The target is a UPF0033 domain-containing protein from Pseudomonadota, with this sequence: MSLDSIPCDLFVDISGTDCAVPFSKLNDAIKVLQPGQTLMAVSKKQALQNDIPAFCRQRQLQMVEQGEIDGQFYFLLKLQSE

The starting binder is a nanobody (VHH), with this sequence: EVQLVESGGGLVQPGRSLTLSCAASGFTISLSYVGWYRQAPGKQRELVAAIRYRRTYYADSVKGRFTISRDNAKNSIYLQMNSLRPEDTALYYCAISRIYWPSDFGAIPDPYWGQGTQVTVSS

This is the structural model for those sequences.
């Protein structure tokens, strides 16, 4: 299965050398995302598997799915309606 | 800091070839949108070619003549331009973005841009 086979409205690469980069880029992506749309966040860093669910609980984001494909960790998120 | 440095532009005769290069630093390009745009004087910047993950796009005006590629080990993006025409004369920019719309190669919020490299095709 390929990342291309998972539908989403917006894609963001949250890979980086710095712990702050993933959340900054997630916030940037959320600004252009409309309520009800889905965002695919992808990283090569395994450690984010715990951090992204915690981030979603602090925001209006639903974790729809997470996993690993081709050595890349993905997080399918949905921006909830108010 | 993200930096993009384009090179390989120049003055060439019609029918000749050029290879543009874009070296990225401060950003790993393997999962991102990468693309080449061009802007001729008095015109809007237009998308020439792009790679999103494993998919490629070419503008109709360059299909069959231009080839975009990415070298993840060198963190670099290339545009091979063959059979150059006077209408290809423009300032060529590479662009990268962590964020893109999978349904639209032209819609990238908040891209990083290089300074551009001039390509002039003239007799």
């Amino acid at each position: 299965m390929s990342l291309d086979s998972i539908p989403c409205d917006l894609f963001v690469d949250i890979s980086g050398t710095d712990c702050a980069v993933p959340f900054s880029k997630l916030n940037d992506a959320i600004k252009v995302l409309q309520p009800g749309q889905t965002l695919m966040a992808v990283s090569k860093k395994q450690a984010l598997q715990n951090d992204i669910p915690a981030f979603c609980r602090q925001r209006q984001l639903q974790m729809v799915e997470q996993g690993e494909i081709d050595g890349q960790f993905y997080f399918l998120l949905k921006l909830q309606s108010e | 800091e993200v930096q993009l440095v384009e090179s390989g532009g120049g003055l060439v005769q019609p029918g000749r070839s050029l290879t543009l290069s874009c070296a990225a630093s401060g950003f790993t390009i393997s999962l991102s949108y990468v693309g080449w745009y061009r802007q001729a004087p008095g015109k809007q910047r237009e998308l020439v070619a792009a790679i999103r993950y494993r998919r490629t796009y070419y503008a109709d005006s360059v299909k069959g003549r231009f080839t975009i590629s990415r070298d993840n080990a060198k963190n670099s993006i290339y545009l091979q331009m063959n059979s150059l025409r006077p209408e290809d004369t423009a300032l060529y920019y590479c662009a990268i973005s962590r964020i893109y719309w999978p349904s639209d190669f032209g819609a990238i919020p908040d891209p990083y841009w290089g300074q551009g490299t001039q390509v002039t095709v003239s007799s």

The site spans a target strand running from L10 to D13, nearby strand residues V42 and Q72, and two helical patches, one at L3 and D4 and the other from K25 to V32. The binder's CDR3 pairs its backbone with the strand and reaches the second patch, CDR1 sits by target D13, and CDR2 meets the first patch. Residues are numbered sequentially along each chain, not by an antibody scheme.

All structures and binding effects here are computed, so experiments might show something different. Each candidate is made from and compared with the reference, the best design so far.

## Candidate 1: position 31

The first substitution is L to G at position 31 in CDR1, where leucine rests against target D13, V42 and Q72. The result is a large predicted loss, and the binder cannot be placed reliably. Glycine removes the side chain and loosens the backbone, either of which could unsettle the loop.

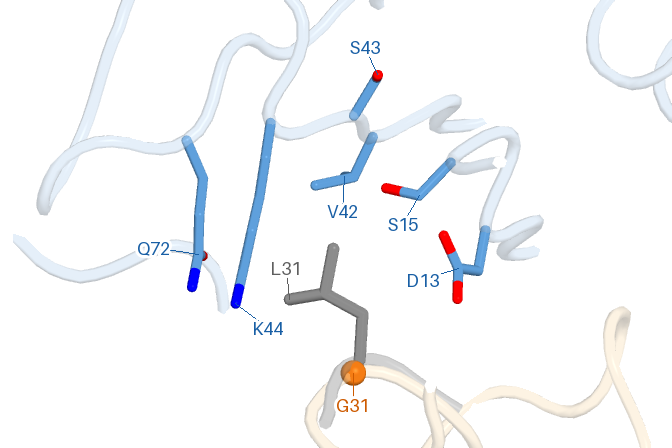
L to G at position 31, laid onto the reference pose, with the old side chain gray, the new residue orange, and target residues including D13, V42 and Q72 blue. Dashes in these pictures mark polar contacts in a single prediction; the description keeps to bonds found in a majority of the models.

## Candidate 2: positions 53 and 100

Y to S at position 53 accompanies Y to T at position 100. Binder Y53, in CDR2, touches target L3 and D4, while Y100, in CDR3, lies against target F11 and pairs with its backbone. The candidate comes out behind in the prediction, with an uncertain pose. Losing both rings probably costs packing, though their shares cannot be separated.

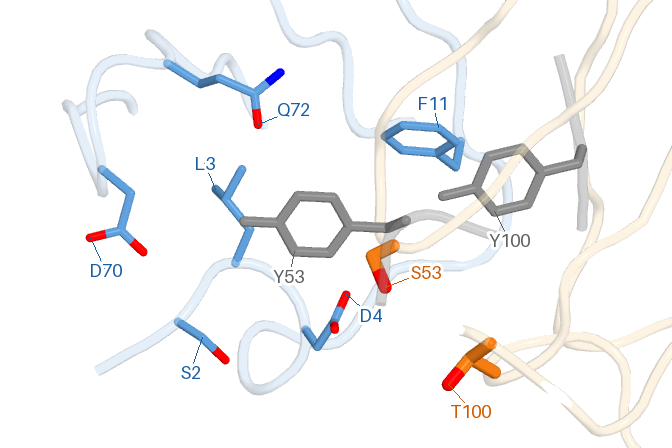
Y to S at position 53 and Y to T at position 100, with target L3, D4 and F11.

## Candidate 3: position 53

Y to L at position 53 replaces only the ring beside target L3 and D4. Predicted affinity is higher, and this candidate becomes the reference.

Leucine keeps both contacts and also reaches target F11. Elsewhere, binder R54 gains a backbone hydrogen bond to target D4, while binder P109 eases away from target V32. An aliphatic side chain may fit the nonpolar surface of L3 and F11 better than a bulky phenol does.

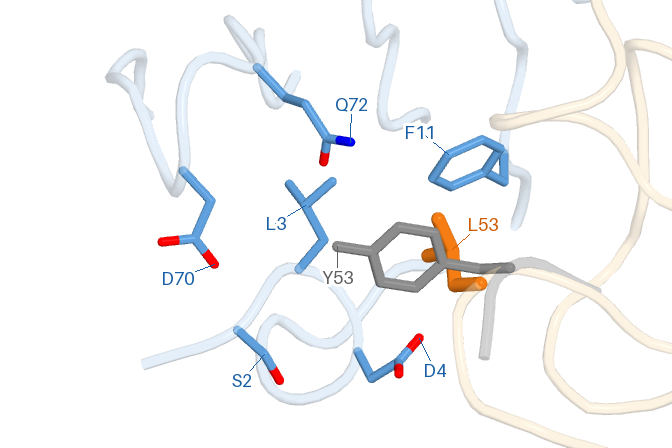
Y to L at position 53, with target L3, D4 and F11.

## Candidate 4: positions 53 and 98

L to I at position 53 alters the contact with target L3, D4 and F11, and comes with R to K at position 98 in CDR3. The arginine lies against target D13 and K25 and hydrogen-bonds to the backbone of D13 and S15. Predicted binding is much weaker, and no dependable pose emerges. Lysine keeps the charge without arginine's spread of hydrogen-bond donors, and isoleucine branches closer to the backbone than leucine. Either difference could be responsible.

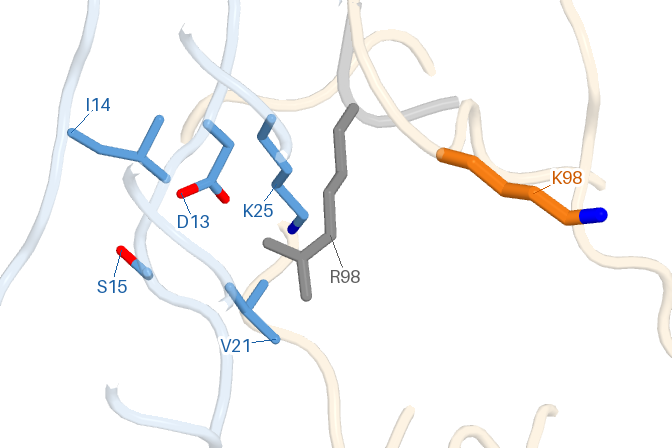
R to K at position 98, with target D13, S15 and K25.

## Candidate 5: position 100

Y to H at position 100 changes the ring that lies on target F11. This is predicted to impair binding severely. Histidine retains both the packing and the backbone hydrogen bond, so the contacts do not explain the loss.

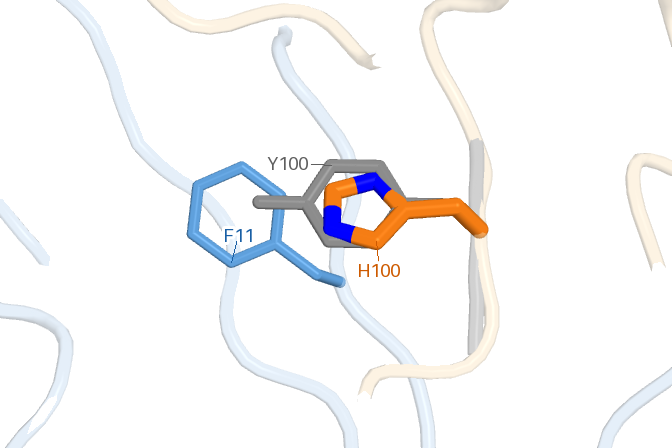
Y to H at position 100, with target F11.

## Candidate 6: position 99

I to T at position 99 affects a CDR3 side chain lodged between the target's strand (L10, V12) and helix (D28, A29). Predicted affinity is far lower, and the binder's placement is unresolved. Threonine is similarly branched but smaller and polar, so it probably underfills this mostly nonpolar groove.

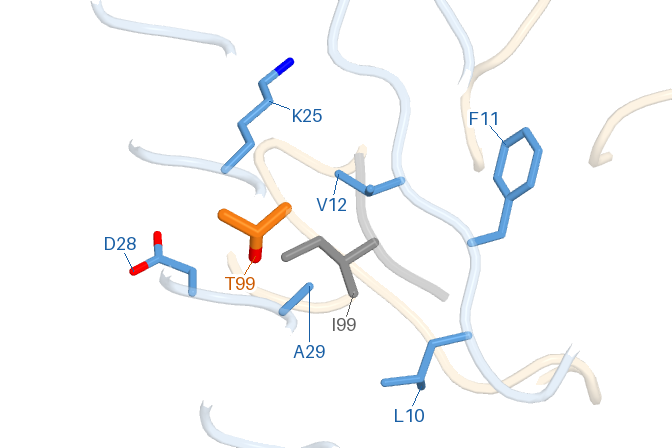
I to T at position 99, with target L10, V12, D28 and A29.

## Candidate 7: positions 31 and 112

This candidate combines L to D at position 31 with Y to A at position 112. In the reference, binder L31 contacts target D13, V42, S43, K44 and Q72, whereas Y112 in CDR3 only grazes target K25. The pair comes out far behind in the prediction.

The new aspartate hydrogen-bonds to Q72 but sits near the negative D13, and the alanine makes no lasting contact. Binder S30, S32 and R54 lose their hydrogen bonds to target K44, D13 and D4, respectively. Repulsion and lost packing are plausible causes, although position 112 may contribute.

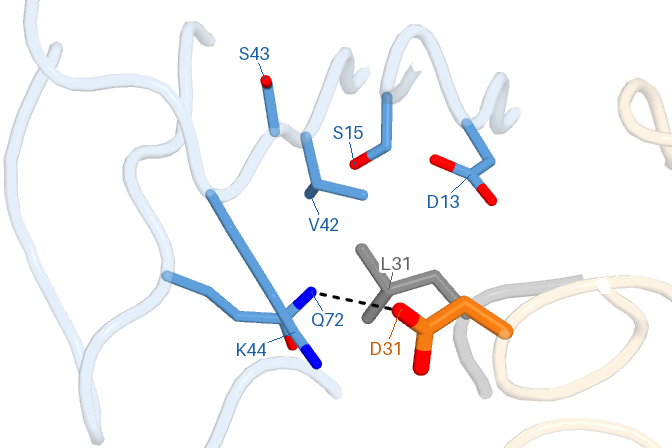
L to D at position 31, with target D13, V42, K44 and Q72.

## Candidate 8: position 32

S to H at position 32 replaces a CDR1 serine that hydrogen-bonds to target D13. A large predicted loss follows, without a trustworthy pose. Histidine can form hydrogen bonds too, but its ring may be too big for the space.

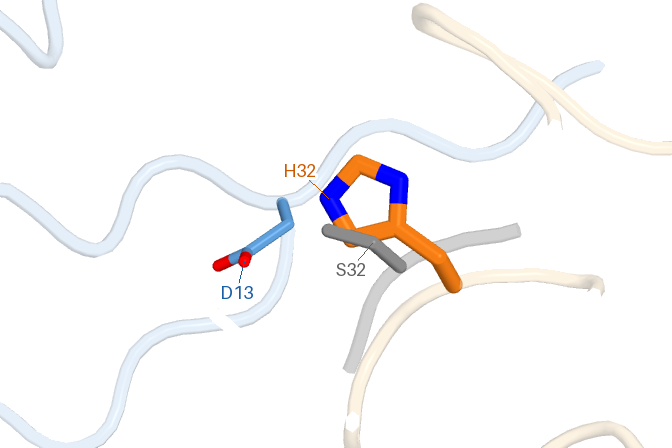
S to H at position 32, with target D13.

## Candidate 9: position 101

W to S at position 101 exchanges the CDR3 residue covering target D9, L10 and V32. Predicted binding is far weaker. The complex is too uncertain to show new contacts, but serine presumably cannot replace the indole's broad nonpolar surface.

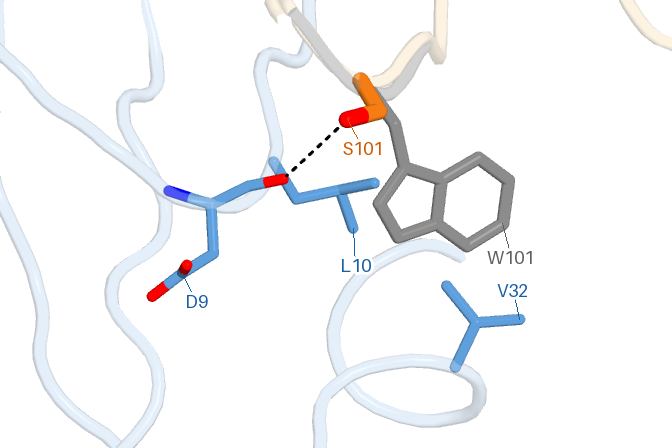
W to S at position 101, with target D9, L10 and V32.

## Candidate 10: position 31

L to N at position 31 returns to the leucine that meets target D13, Q72 and the stretch from V42 to K44. Predicted affinity is lower.

Asparagine still touches D13 and V42 and hydrogen-bonds to Q72. However, binder S30 and S32 lose their hydrogen bonds to the target, and binder R98 no longer packs against D13. A polar group of similar size seems only a partial substitute for leucine.

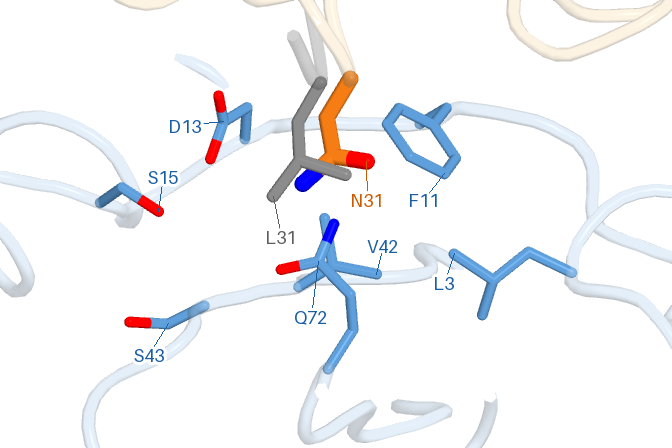
L to N at position 31, with target D13, V42 and Q72.

## Candidate 11: position 100

Y to V at position 100 changes the residue paired with target F11. The candidate falls far behind in the prediction and has no well-defined pose. Valine generally suits strand pairing, so the loss suggests that tyrosine's side chain matters in addition to its backbone.

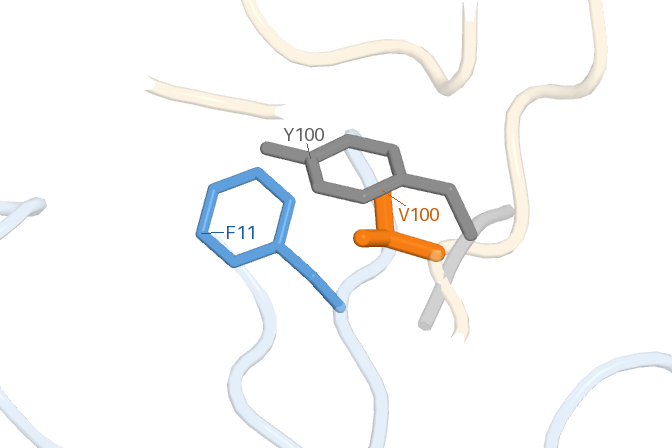
Y to V at position 100, with target F11.

## Candidate 12: position 31

L to H at position 31 puts a ring where leucine meets target D13, V42, Q72 and their neighbours. The substitution is predicted to impair binding greatly, and the binding geometry is left in doubt. Taken with glycine and asparagine, this points to a preference for leucine's shape and nonpolar character.

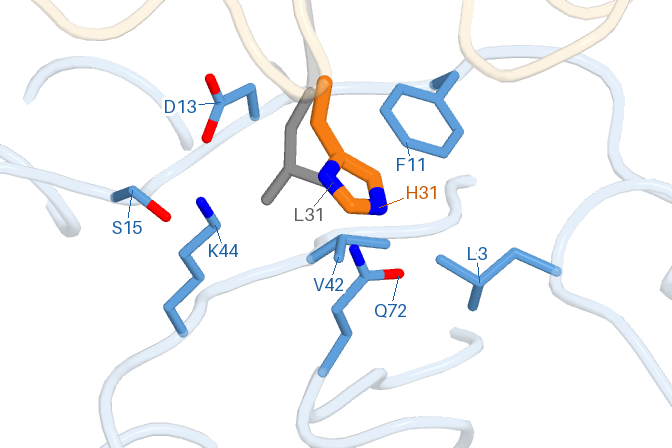
L to H at position 31, laid onto the reference pose, with target D13, V42 and Q72.

## Candidate 13: positions 100 and 101

Y to M at position 100 is joined by W to I at position 101. The tyrosine lies on target F11, and the tryptophan on target D9, L10 and V32. Together they give a large predicted loss, with no reliable placement. Hydrophobicity alone appears insufficient for this pair, though neither substitution is tested separately.

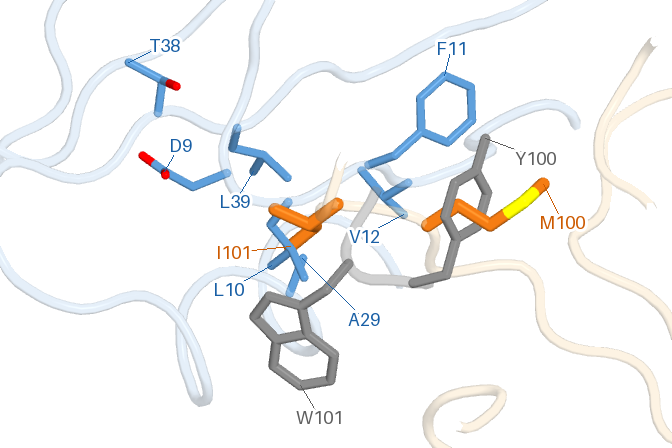
Y to M at position 100 and W to I at position 101, laid onto the reference pose, with target D9, L10 and F11.

## Candidate 14: position 32

S to M at position 32 again replaces the serine bonded to target D13. Predicted affinity is much lower, and the pose is uncertain. Methionine and histidine differ chemically, but both are larger than serine and lack its hydroxyl, which suggests a need for a small hydrogen-bond donor.

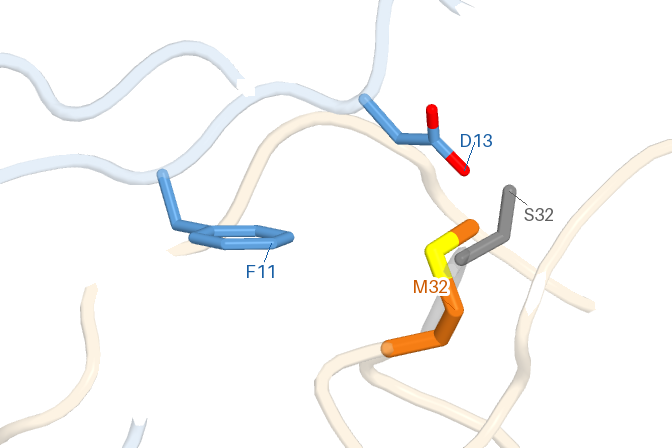
S to M at position 32, with target F11 and D13.

## Candidate 15: position 109

P to I at position 109 changes a CDR3 proline that only brushes target V32 in the reference. This brings a predicted gain, and the new reference carries both L53 and I109.

Isoleucine packs against V32, and binder R98 is no longer close to the positive target K25. Better nonpolar contact is a likely reason, perhaps helped by reduced repulsion.

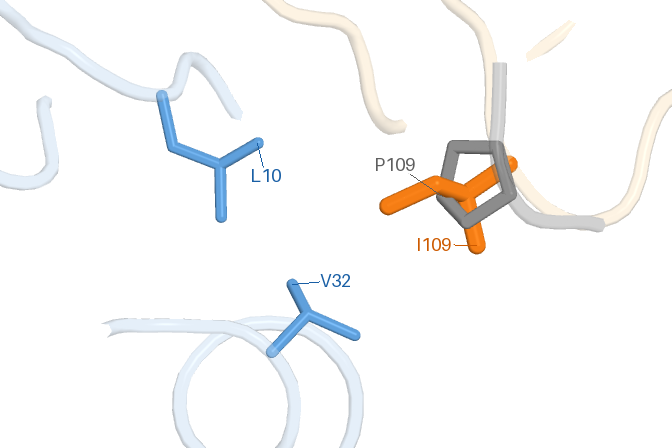
P to I at position 109, with target L10 and V32.

## Candidate 16: position 101

W to F at position 101 places a smaller aromatic group where tryptophan touches target D9, L10 and V32. Predicted binding is about the same, and the reference keeps tryptophan. Phenylalanine holds L10 and V32 but gives up D9, and binder I109 loses its contact with V32. A ring over the nonpolar residues seems to supply most of what this position needs.

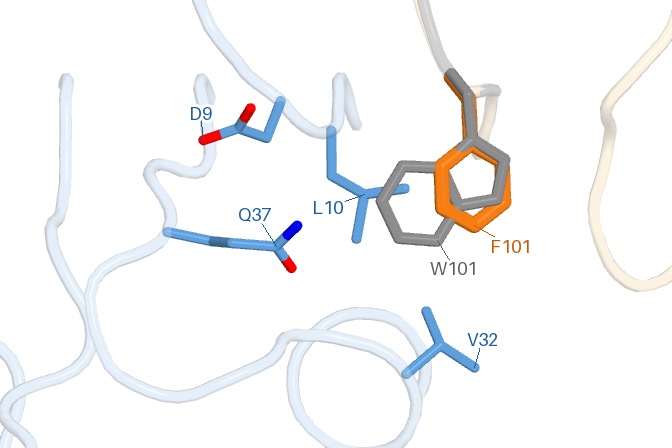
W to F at position 101, with target D9, L10 and V32.

## Candidate 17: positions 102 and 106

P to T at position 102 comes with G to R at position 106, both in CDR3. The proline rests on target L10 and F11, while the glycine has no persistent target contact. The candidate comes out ahead in the prediction and becomes the reference.

Threonine lies against target C8 and D9 and hydrogen-bonds to their backbone, including a backbone-to-backbone bond with D9. Binder W101 also gains contact with target Q37. Unlike proline, threonine offers a backbone NH and a hydroxyl, which may extend the pairing along the target. Binder R106 finds no stable partner there, but its charge could still matter, so the gain belongs to the pair.

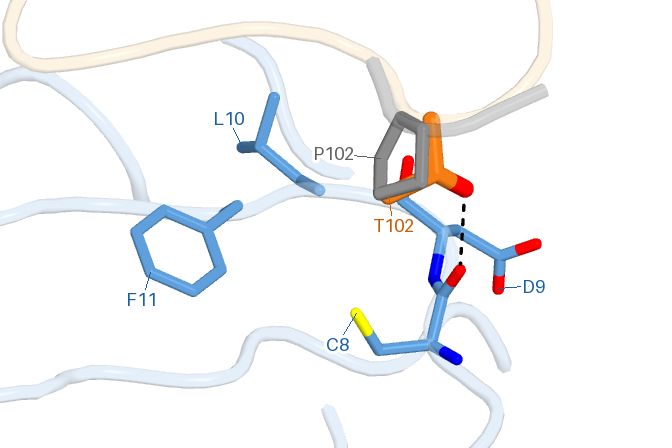
P to T at position 102, with target C8, D9, L10 and F11.

## The resulting design and the target's preferences

The best design overall is candidate 17: EVQLVESGGGLVQPGRSLTLSCAASGFTISLSYVGWYRQAPGKQRELVAAIRLRRTYYADSVKGRFTISRDNAKNSIYLQMNSLRPEDTALYYCAISRIYWTSDFRAIIDPYWGQGTQVTVSS

It carries Y to L at position 53, P to T at position 102, G to R at position 106 and P to I at position 109. Its predicted binding is much stronger than that of the starting nanobody, and its interface is modelled with confidence.

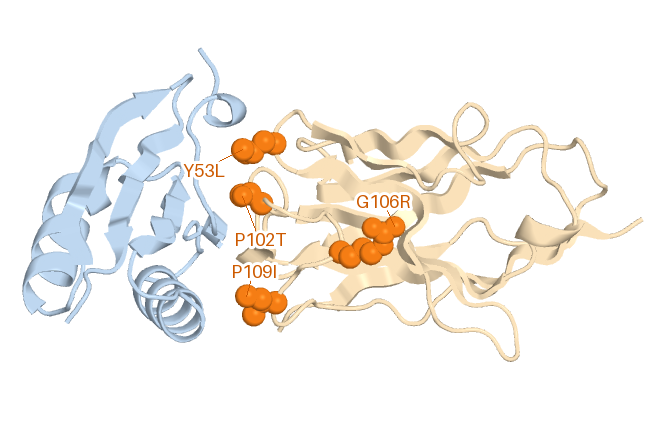
The final complex, with the target pale blue, the binder pale orange and the side chains that differ from the start as orange spheres.

The predictions favor a CDR3 that pairs with the target's backbone, with binder positions 98, 100 and 102 opposite target D13, F11 and D9. Along this stretch they favor arginine at 98 for further hydrogen bonds, isoleucine at 99 in the groove between strand and helix, tyrosine at 100, and tryptophan or phenylalanine at 101. Threonine at 102 is supported only in combination with arginine at 106.

Around that core, the favored binder side chains are aliphatic: leucine at 31 against target V42, leucine at 53 against target L3 and F11, and isoleucine at 109 against target V32. A small serine at 32 supplies a hydrogen bond to target D13. Binder R54 and R55 engage target D4, though neither is varied.

The predictions argue against bulk at binder position 32, glycine or polar residues at 31, small polar residues at 99 or 101, and histidine or valine at 100. A negative charge beside target D13 is also suspect. Even substitutions that preserve charge or hydrophobicity can bring large predicted losses, which suggests that shape and hydrogen-bond geometry matter alongside chemical class.